Q: The target is signal peptidase I from Lentisphaera araneosa: MKMKSSSMEPTITKGSIVTLTKNYNEVNRFDIMVFNPYQFPENYFIFRVIGLPGEHIKLEGESVYINGKNLDIPNDLKYVELEAKFNNITLKENEFYLMGDNTTNSNDSRFLGPIRTNQFVSKLKKSKALTNESN

The starting binder is a nanobody, numbered sequentially along its chain: QVQLVESGGGLVQAGGSLRLSCGASGTTFRIIEMGWYRQASGKQRELVASIWLGDLTIYADSVKGRFTISRDNAKNTVYLQMNSLKPEDTAVYYCKALAVRRGAEYDYWGQGTQVTVSS

Predicted structure:
């Protein structure tokens, strides 16, 4: 998949080629997932999983709170509070909350709302995204 | 409140080019989409092009390959480069912005700029 958006920078540079897999058993926190948003049915979006089914997500200042606890986000990413439509929600059992790593230029769950399990298409192979950041 | 100011319209010969600009100003809002609509005399207003957060661009079929939308996020400005203009492109072109404020979405419109393409 060629990255057409800057929304995952610096983790994924616009124009780079990423390796995807459909062979996965579960979606874990901080996985990077490709999905088809209902609002843009001809498009595939790619973002990082921040909220899991059943969790309460609250965005406040530069912090993400999950069930009232400040989330320790990997790779020193900082999420900036933005004017958002979905900044305080409780996820249902088939819902995830996804955010772009480029927090000022991502049309993610802050505006789209939760992403349902059946919208997922593929997973970024984790050895590329998170393992390279551990270098 | 968001205010939109268009510029760059005018008269041009068929086959020519124009570049439209639209600057957004205002306080305490987040613009998630900006775009251009047009209304020819006696017709309904139609989408020409839009650009969303994450640089997703959407074009009307009638302008694909000829028009390019782009955005300067630092200036809250959207541009429409219009190439290979046809008489059928003659219309009033309106800038539009979709903004979020306190969890609600709002549409804002410019006053419009005339584009006239002569054969």
């Amino acid at each position: 998949m060629k990255m057409k958006s800057s929304s995952m920078e610096p983790t994924i540079t616009k124009g780079s080629i990423v390796t995807l897999t459909k062979n996965y058993n579960e979606v874990n926190r901080f996985d990077i997932m490709v999905f088809n948003p209902y609002q843009f049915p001809e498009n595939y979006f790619i973002f990082r999983v921040i909220g899991l089914p059943g969790e309460h997500i609250k965005l406040e200042g530069e912090s993400v709170y999950i069930n009232g606890k400040n989330l320790d986000i990997p790779n020193d990413l900082k999420y900036v509070e933005l004017e958002a439509k979905f900044n305080n929600i409780t996820l249902k059992e088939n819902e995830f909350y996804l955010m772009g790593d480029n927090t000022t230029n991502s049309n993610d769950s802050r505006f789209l709302g939760p992403i349902r399990t059946n919208q997922f298409v593929s997973k970024l192979k984790k050895s590329k995204a998170l393992t390279n950041e551990s270098n | 409140q968001v205010q939109l100011v268009e510029s760059g319209g005018g008269l041009v010969q068929a086959g020519g080019s124009l570049r439209l600009s639209c600057g957004a100003s205002g306080t305490t809002f987040r613009i998630i989409e900006m775009g251009w609509y047009r209304q020819a005399s006696g017709k309904q207003r139609e989408l020409v092009a839009s650009i969303w957060l994450g640089d997703l661009t959407i074009y009307a079929d009638s302008v694909k390959g000829r028009f390019t939308i782009s955005r300067d996020n630092a200036k809250n400005t959207v541009y429409l480069q219009m190439n290979s203009l046809k008489p059928e492109d003659t219309a009033v072109y309106y800038c539009k912005a979709l903004a979020v404020r306190r969890g609600a979405e709002y549409d804002y419109w410019g006053q419009g700029t005339q584009v006239t393409v002569s054969s």

A: All structures and outcomes here are model predictions, untested by experiment.

Q: In binder CDR2, L53 rests against target N105, S106, N107 and F111, and D55 hydrogen-bonds to target S6. With L53I and D55Q, how would the binder fare against the starting design?

A: Likely far worse. The variant has no reliable placement on the target, so contacts cannot explain the drop, and neither swap can be singled out.

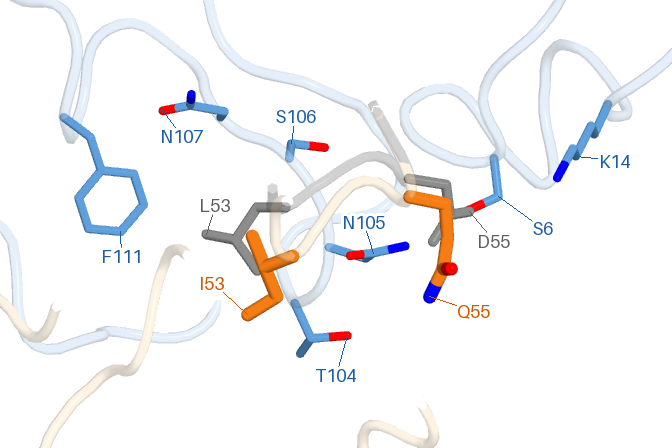
L53I and D55Q overlaid on the earlier pose near target S6, N105 and F111, with old side chains gray, new ones orange and target residues blue. Here and below, any dashes link polar atoms that lie close in one sampled model; the text counts only contacts that most of the models share.

Q: Binder R30, in CDR1, touches target L82 and hydrogen-bonds to the target's T104 backbone, while CDR2's L56 meets target F40, N43 and F45. Suppose R30V and L56F were present. Would this be a poorer binder?

A: No, it is predicted to be better, and it becomes the incumbent, the design to build on. V30 gives up the hydrogen bond and touches target L82 and E83. F56 keeps leucine's partners, and binder G54 gains a backbone bond to target S6. An aromatic ring plausibly suits the target's phenylalanines, though either swap could supply the gain.

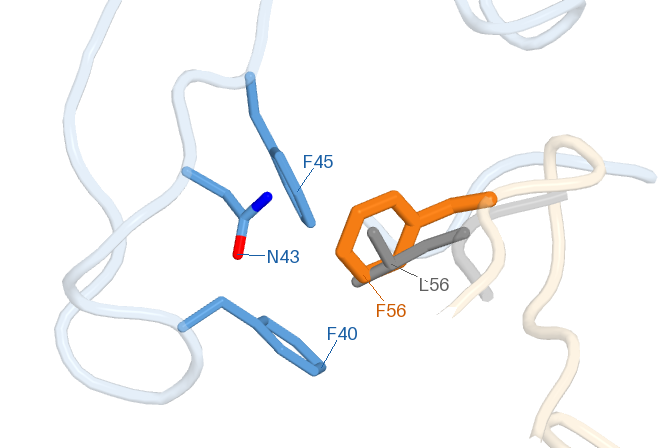
L56F beside target F40, N43 and F45.

Q: Binder W52, in CDR2, lies against target F40. Does the W52N variant lose affinity?

A: Yes, predicted affinity falls sharply, and no dependable pose emerges. Small, polar asparagine probably cannot replace the broad ring surface that tryptophan offers F40.

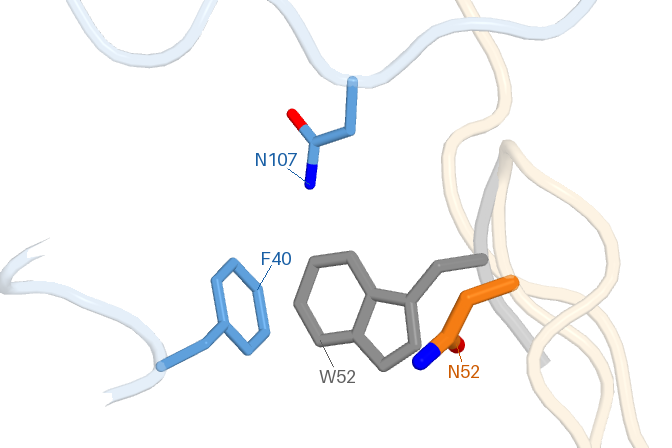
W52N with target F40 and N107.

Q: Binder I32, in CDR1, touches target F111. Does I32V, together with W52R at the contact with target F40, make the binder stick better?

A: No, modelled binding is much worse, with no clear docking position. Putting a charge against F40 and trimming the side chain at F111 could both harm hydrophobic packing, but their shares are unknown.

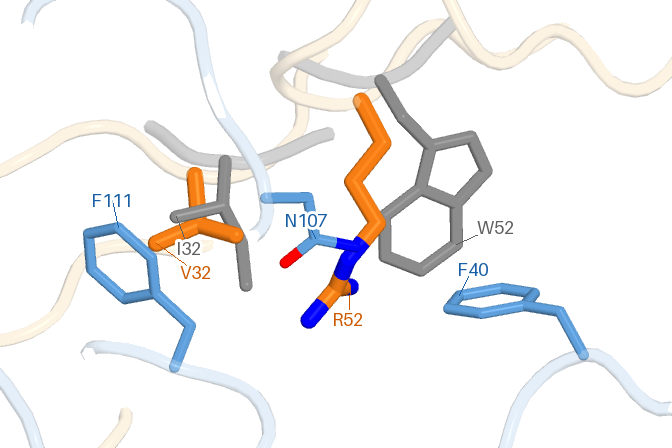
W52R and I32V with target F40, N107 and F111.

Q: Binder A104, in CDR3, has no lasting contact with the target. If the binder carried A104R, would binding get stronger?

A: Yes, it is predicted to strengthen, and A104R joins the incumbent. The arginine makes no lasting contact either, so the contacts leave this gain unexplained.

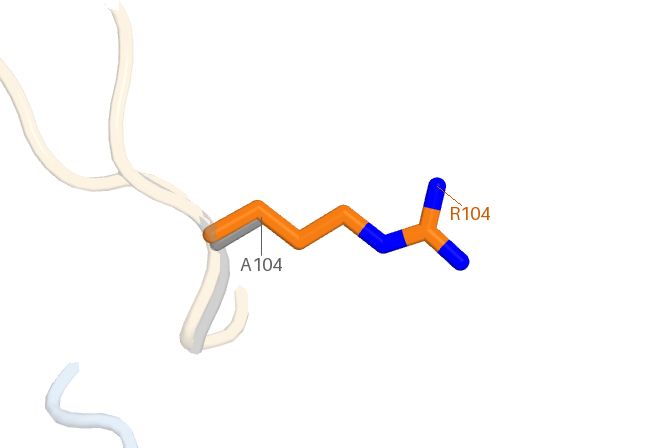
A104R, with no target residue close enough to draw.

Q: The backbone of binder G54, in CDR2, hydrogen-bonds to target S5, S6 and N105. How would G54A fare relative to the incumbent?

A: Likely worse. Alanine presses against target S6, S7 and N105 and still bonds to S6 and N105, but the S5 bond disappears, as does binder D55's bond to S6. Even a methyl group seems to crowd this close approach.

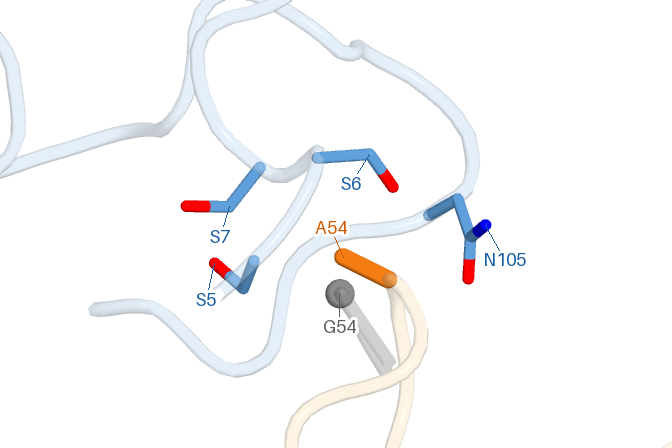
G54A among target S5, S6, S7 and N105.

Q: Binder G103, in CDR3, bonds backbone to backbone with target E83. Suppose G103D were present. Would the binder be poorer?

A: Yes, it is expected to be poorer. The aspartate only grazes target K85, the backbone bond is gone, and binder V100 loses touch with E83. A negative charge near that glutamate, or the loss of glycine's flexibility, may displace the loop.

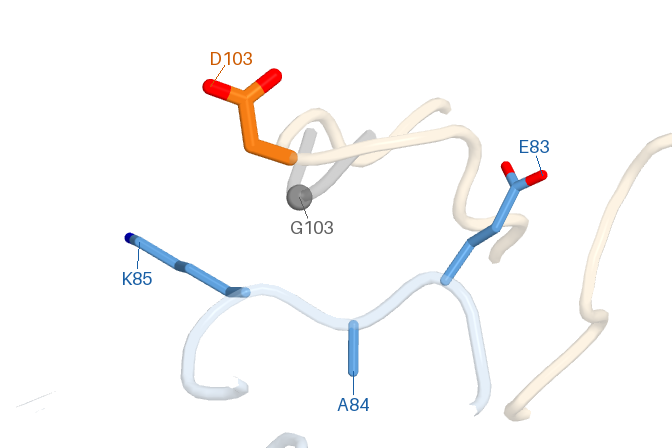
G103D near target E83, A84 and K85.

Q: Binder F56 contacts target F40, N43 and F45, while CDR3's R101 just brushes target E83. Does a variant with F56V and R101Y lose affinity?

A: Yes, the computed loss is large. V56 reaches only F45, Y101 remains marginal at E83, and binder G54 loses a backbone bond to target S6. Valine looks too short to span the aromatic patch, although the tyrosine may also contribute.

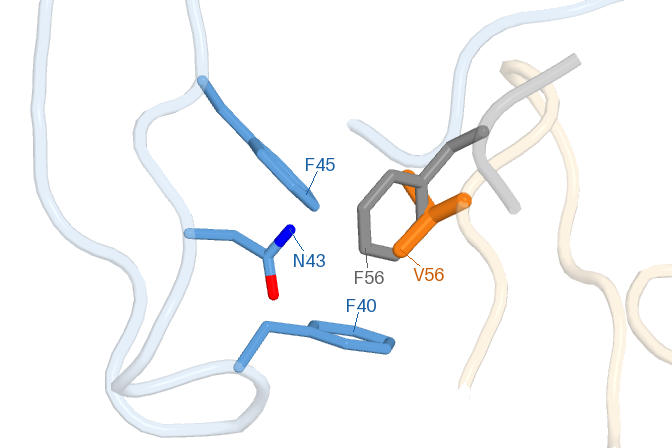
F56V beside target F40, N43 and F45.

Q: Binder L53 sits against target N105, S106, N107 and F111. Does L53I by itself make the binder stick better?

A: No, it makes predicted binding worse. Isoleucine keeps those partners, but neighbouring binder G54 loses a backbone bond to target S6. Branching closer to the main chain may nudge the loop, so similar hydrophobicity appears insufficient.

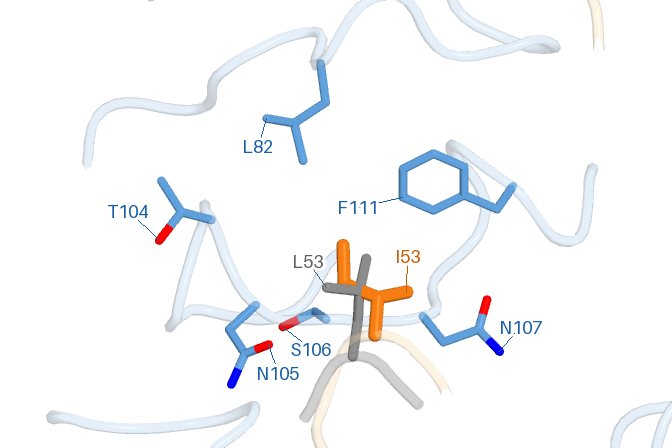
L53I with target N105, S106, N107 and F111.

Q: Binder W52 meets target F40, and binder G54 bonds to target S5, S6 and N105. With W52F and G54T, would binding get stronger?

A: No, it is predicted to weaken greatly, and the binding arrangement becomes uncertain. Threonine probably crowds a spot where alanine is already costly, and the smaller ring at 52 may add to the loss.

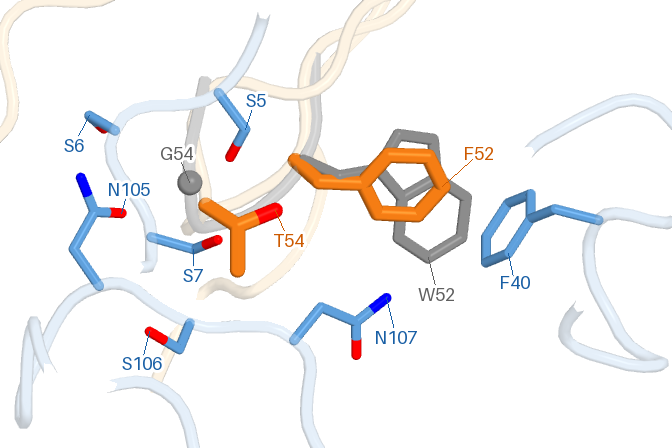
G54T and W52F overlaid on the earlier pose, near target S5, S6, F40 and N105.

Q: Binder L53 contacts target N105 to N107 and F111, and binder F56 contacts target F40, N43 and F45. Were the binder to carry L53P and F56W, how would it compare with the incumbent?

A: Likely much worse. W56 keeps the same partners, but P53 no longer reaches F111, and binder D55 loses its bond to target S6. Proline's short, rigid ring may distort CDR2, though this pair cannot separate that from tryptophan's added bulk.

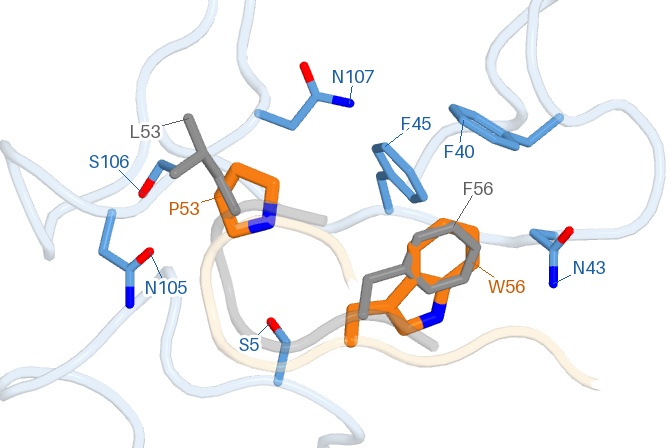
L53P and F56W with target F40, N43, F45 and N105 to N107.

Q: Binder V100, in CDR3, leans on target E83 and F111. Suppose V100A were present. Would the binder become poorer?

A: No, the prediction is a better binder, so V100A is carried into the incumbent. Alanine keeps E83 and gives up F111, while binder D55 gains a hydrogen bond to target N105. Less bulk here may let CDR2 settle more favorably.

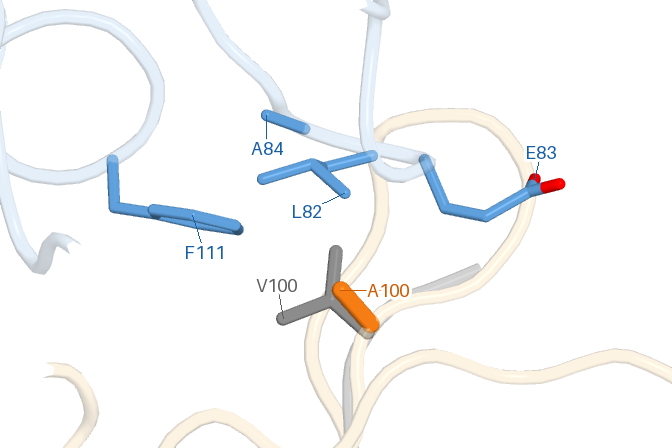
V100A near target L82, E83, A84 and F111.

Q: Binder L53 still lies against target N105 to N107 and F111. Does a variant with L53P alone lose affinity?

A: Yes, modelled affinity is lost. Proline retains N105 to N107 but misses F111, and binder D55 loses its bonds to target S6 and N105. This suggests that position 53 both reaches the target's ring and helps shape the loop.

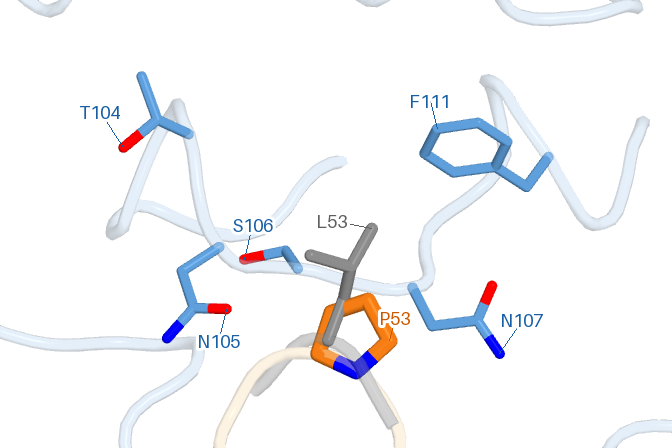
L53P with target T104 to N107 and F111.

Q: Take binder W52, against target F40, and binder G54, bonded to target S5, S6 and N105. Do W52S and G54S make the binder stick better?

A: No, computed binding is far worse, and the pose is too uncertain to read. The pair probably removes useful surface at 52 while adding a side chain where space is tight at 54.

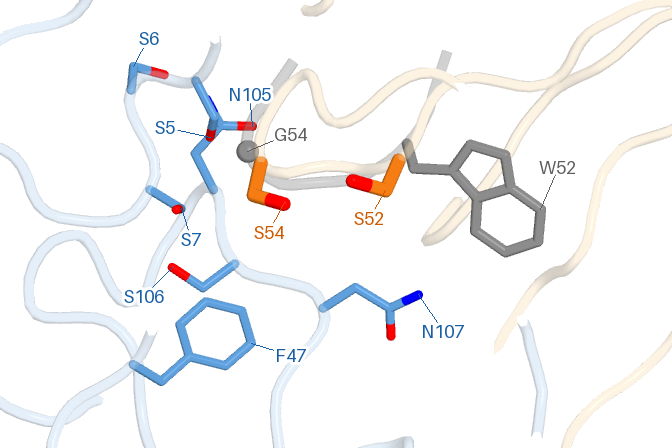
G54S and W52S with target S5 to S7, F47 and N105 to N107.

Q: Binder I32 touches target F111, and binder G103 bonds to the backbone of target E83. With I32P and G103S, would binding strengthen?

A: No, it is expected to weaken sharply. P32 still touches F111, and S103 bonds instead to target N87 and the A84 backbone. Binder V30, N73 and A100 gain contacts with target F111, N105 and A84, respectively, but binder G54 and D55 lose their bonds to target S6. The binder seems to shift, and the new contacts apparently fail to compensate. Either swap could be responsible.

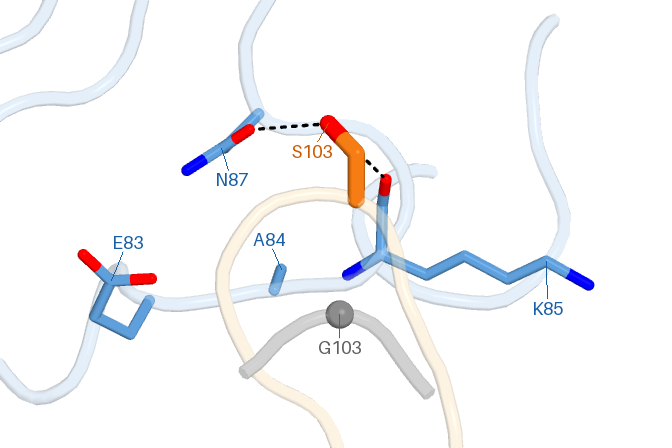
G103S near target E83, A84, K85 and N87.

Q: Binder W52 and F56 share target F40, and F56 also meets target N43 and F45. Does a variant with W52F and F56L lose affinity?

A: Yes, a great deal in the prediction. F52 keeps F40, and L56 keeps F40 and F45 but misses N43. Hydrogen bonds from binder G54 to target S6 and binder D55 to target N105 also go. Together, the smaller side chains may support CDR2 less firmly.

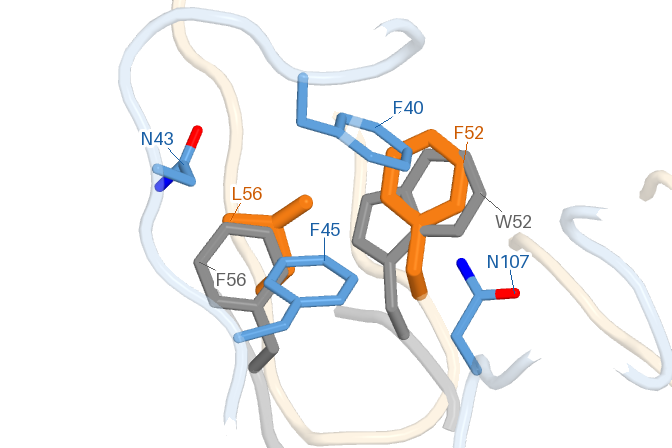
F56L and W52F beside target F40, N43, F45 and N107.

Q: Given binder G54's backbone bonds to target S5, S6 and N105, how would G54S alone fare against the incumbent?

A: Likely far worse. Serine keeps S5 and N105 and adds a bond to the target's N107 backbone, but both it and binder D55 lose their bonds to S6. As with alanine, a side chain here seems to disturb the close fit.

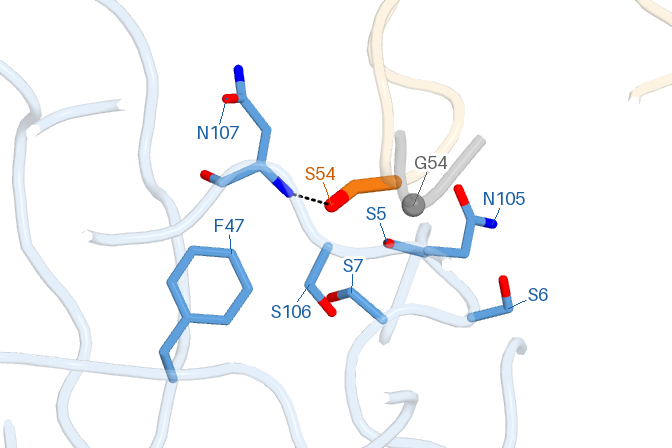
G54S among target S5 to S7 and N105 to N107.

Q: Suppose L53M replaced the binder leucine that meets target N105 to N107 and F111. Would the binder be poorer?

A: No, it is predicted to be about as good, and the incumbent stays. Methionine keeps those partners, though binder D55 loses its bond to target N105. Like leucine, it is hydrophobic and unbranched next to the backbone, which may explain why it is tolerated better than isoleucine or proline.

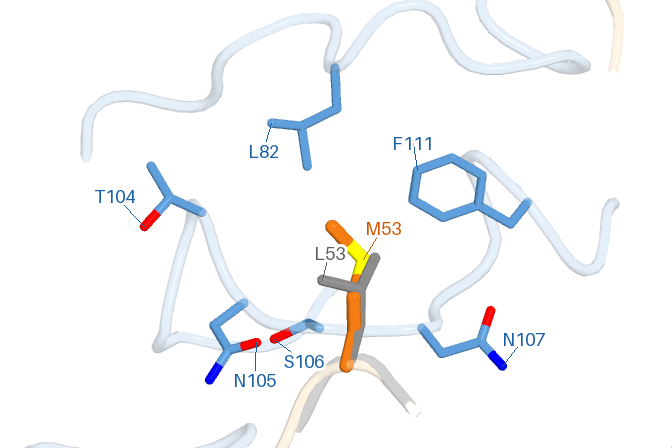
L53M with target N105, S106, N107 and F111.

Q: Which design comes out best overall?

A: The one carrying R30V, L56F, V100A and A104R, predicted to bind far better than the start: QVQLVESGGGLVQAGGSLRLSCGASGTTFVIIEMGWYRQASGKQRELVASIWLGDFTIYADSVKGRFTISRDNAKNTVYLQMNSLKPEDTAVYYCKALAARRGREYDYWGQGTQVTVSS

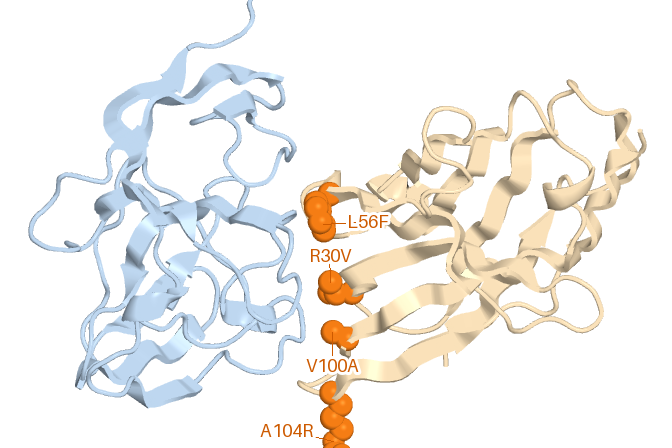
The final complex, with the target pale blue, the binder pale orange and side chains that differ from the start as orange spheres.

Q: What does this target want from a binder?

A: The predictions favor a closely fitted CDR2. Binder W52 and F56, helped by I58, cover the target's aromatic patch at F40 and F45. Binder position 53 suits leucine or methionine, reaching target F111. Glycine at binder 54 allows backbone bonds to target S5, S6 and N105, while binder D55 bonds to S6 and N105, and framework R71 to N105.

Elsewhere, they favor binder I32 against target F111, and compact V30, A100 and G103 around target L82 and E83, with the backbones of binder R102 and G103 holding E83. Binder R104 helps without an evident contact. The preferences at 30, 32, 55 and 56 are less certain, since those positions change only in paired swaps.

They disfavor replacing binder W52, shrinking F56, isoleucine or proline at 53, a side chain at 54 and aspartate at 103. Variants that lose hydrogen bonds to target S6 are consistently predicted to bind worse, even when they gain contacts elsewhere.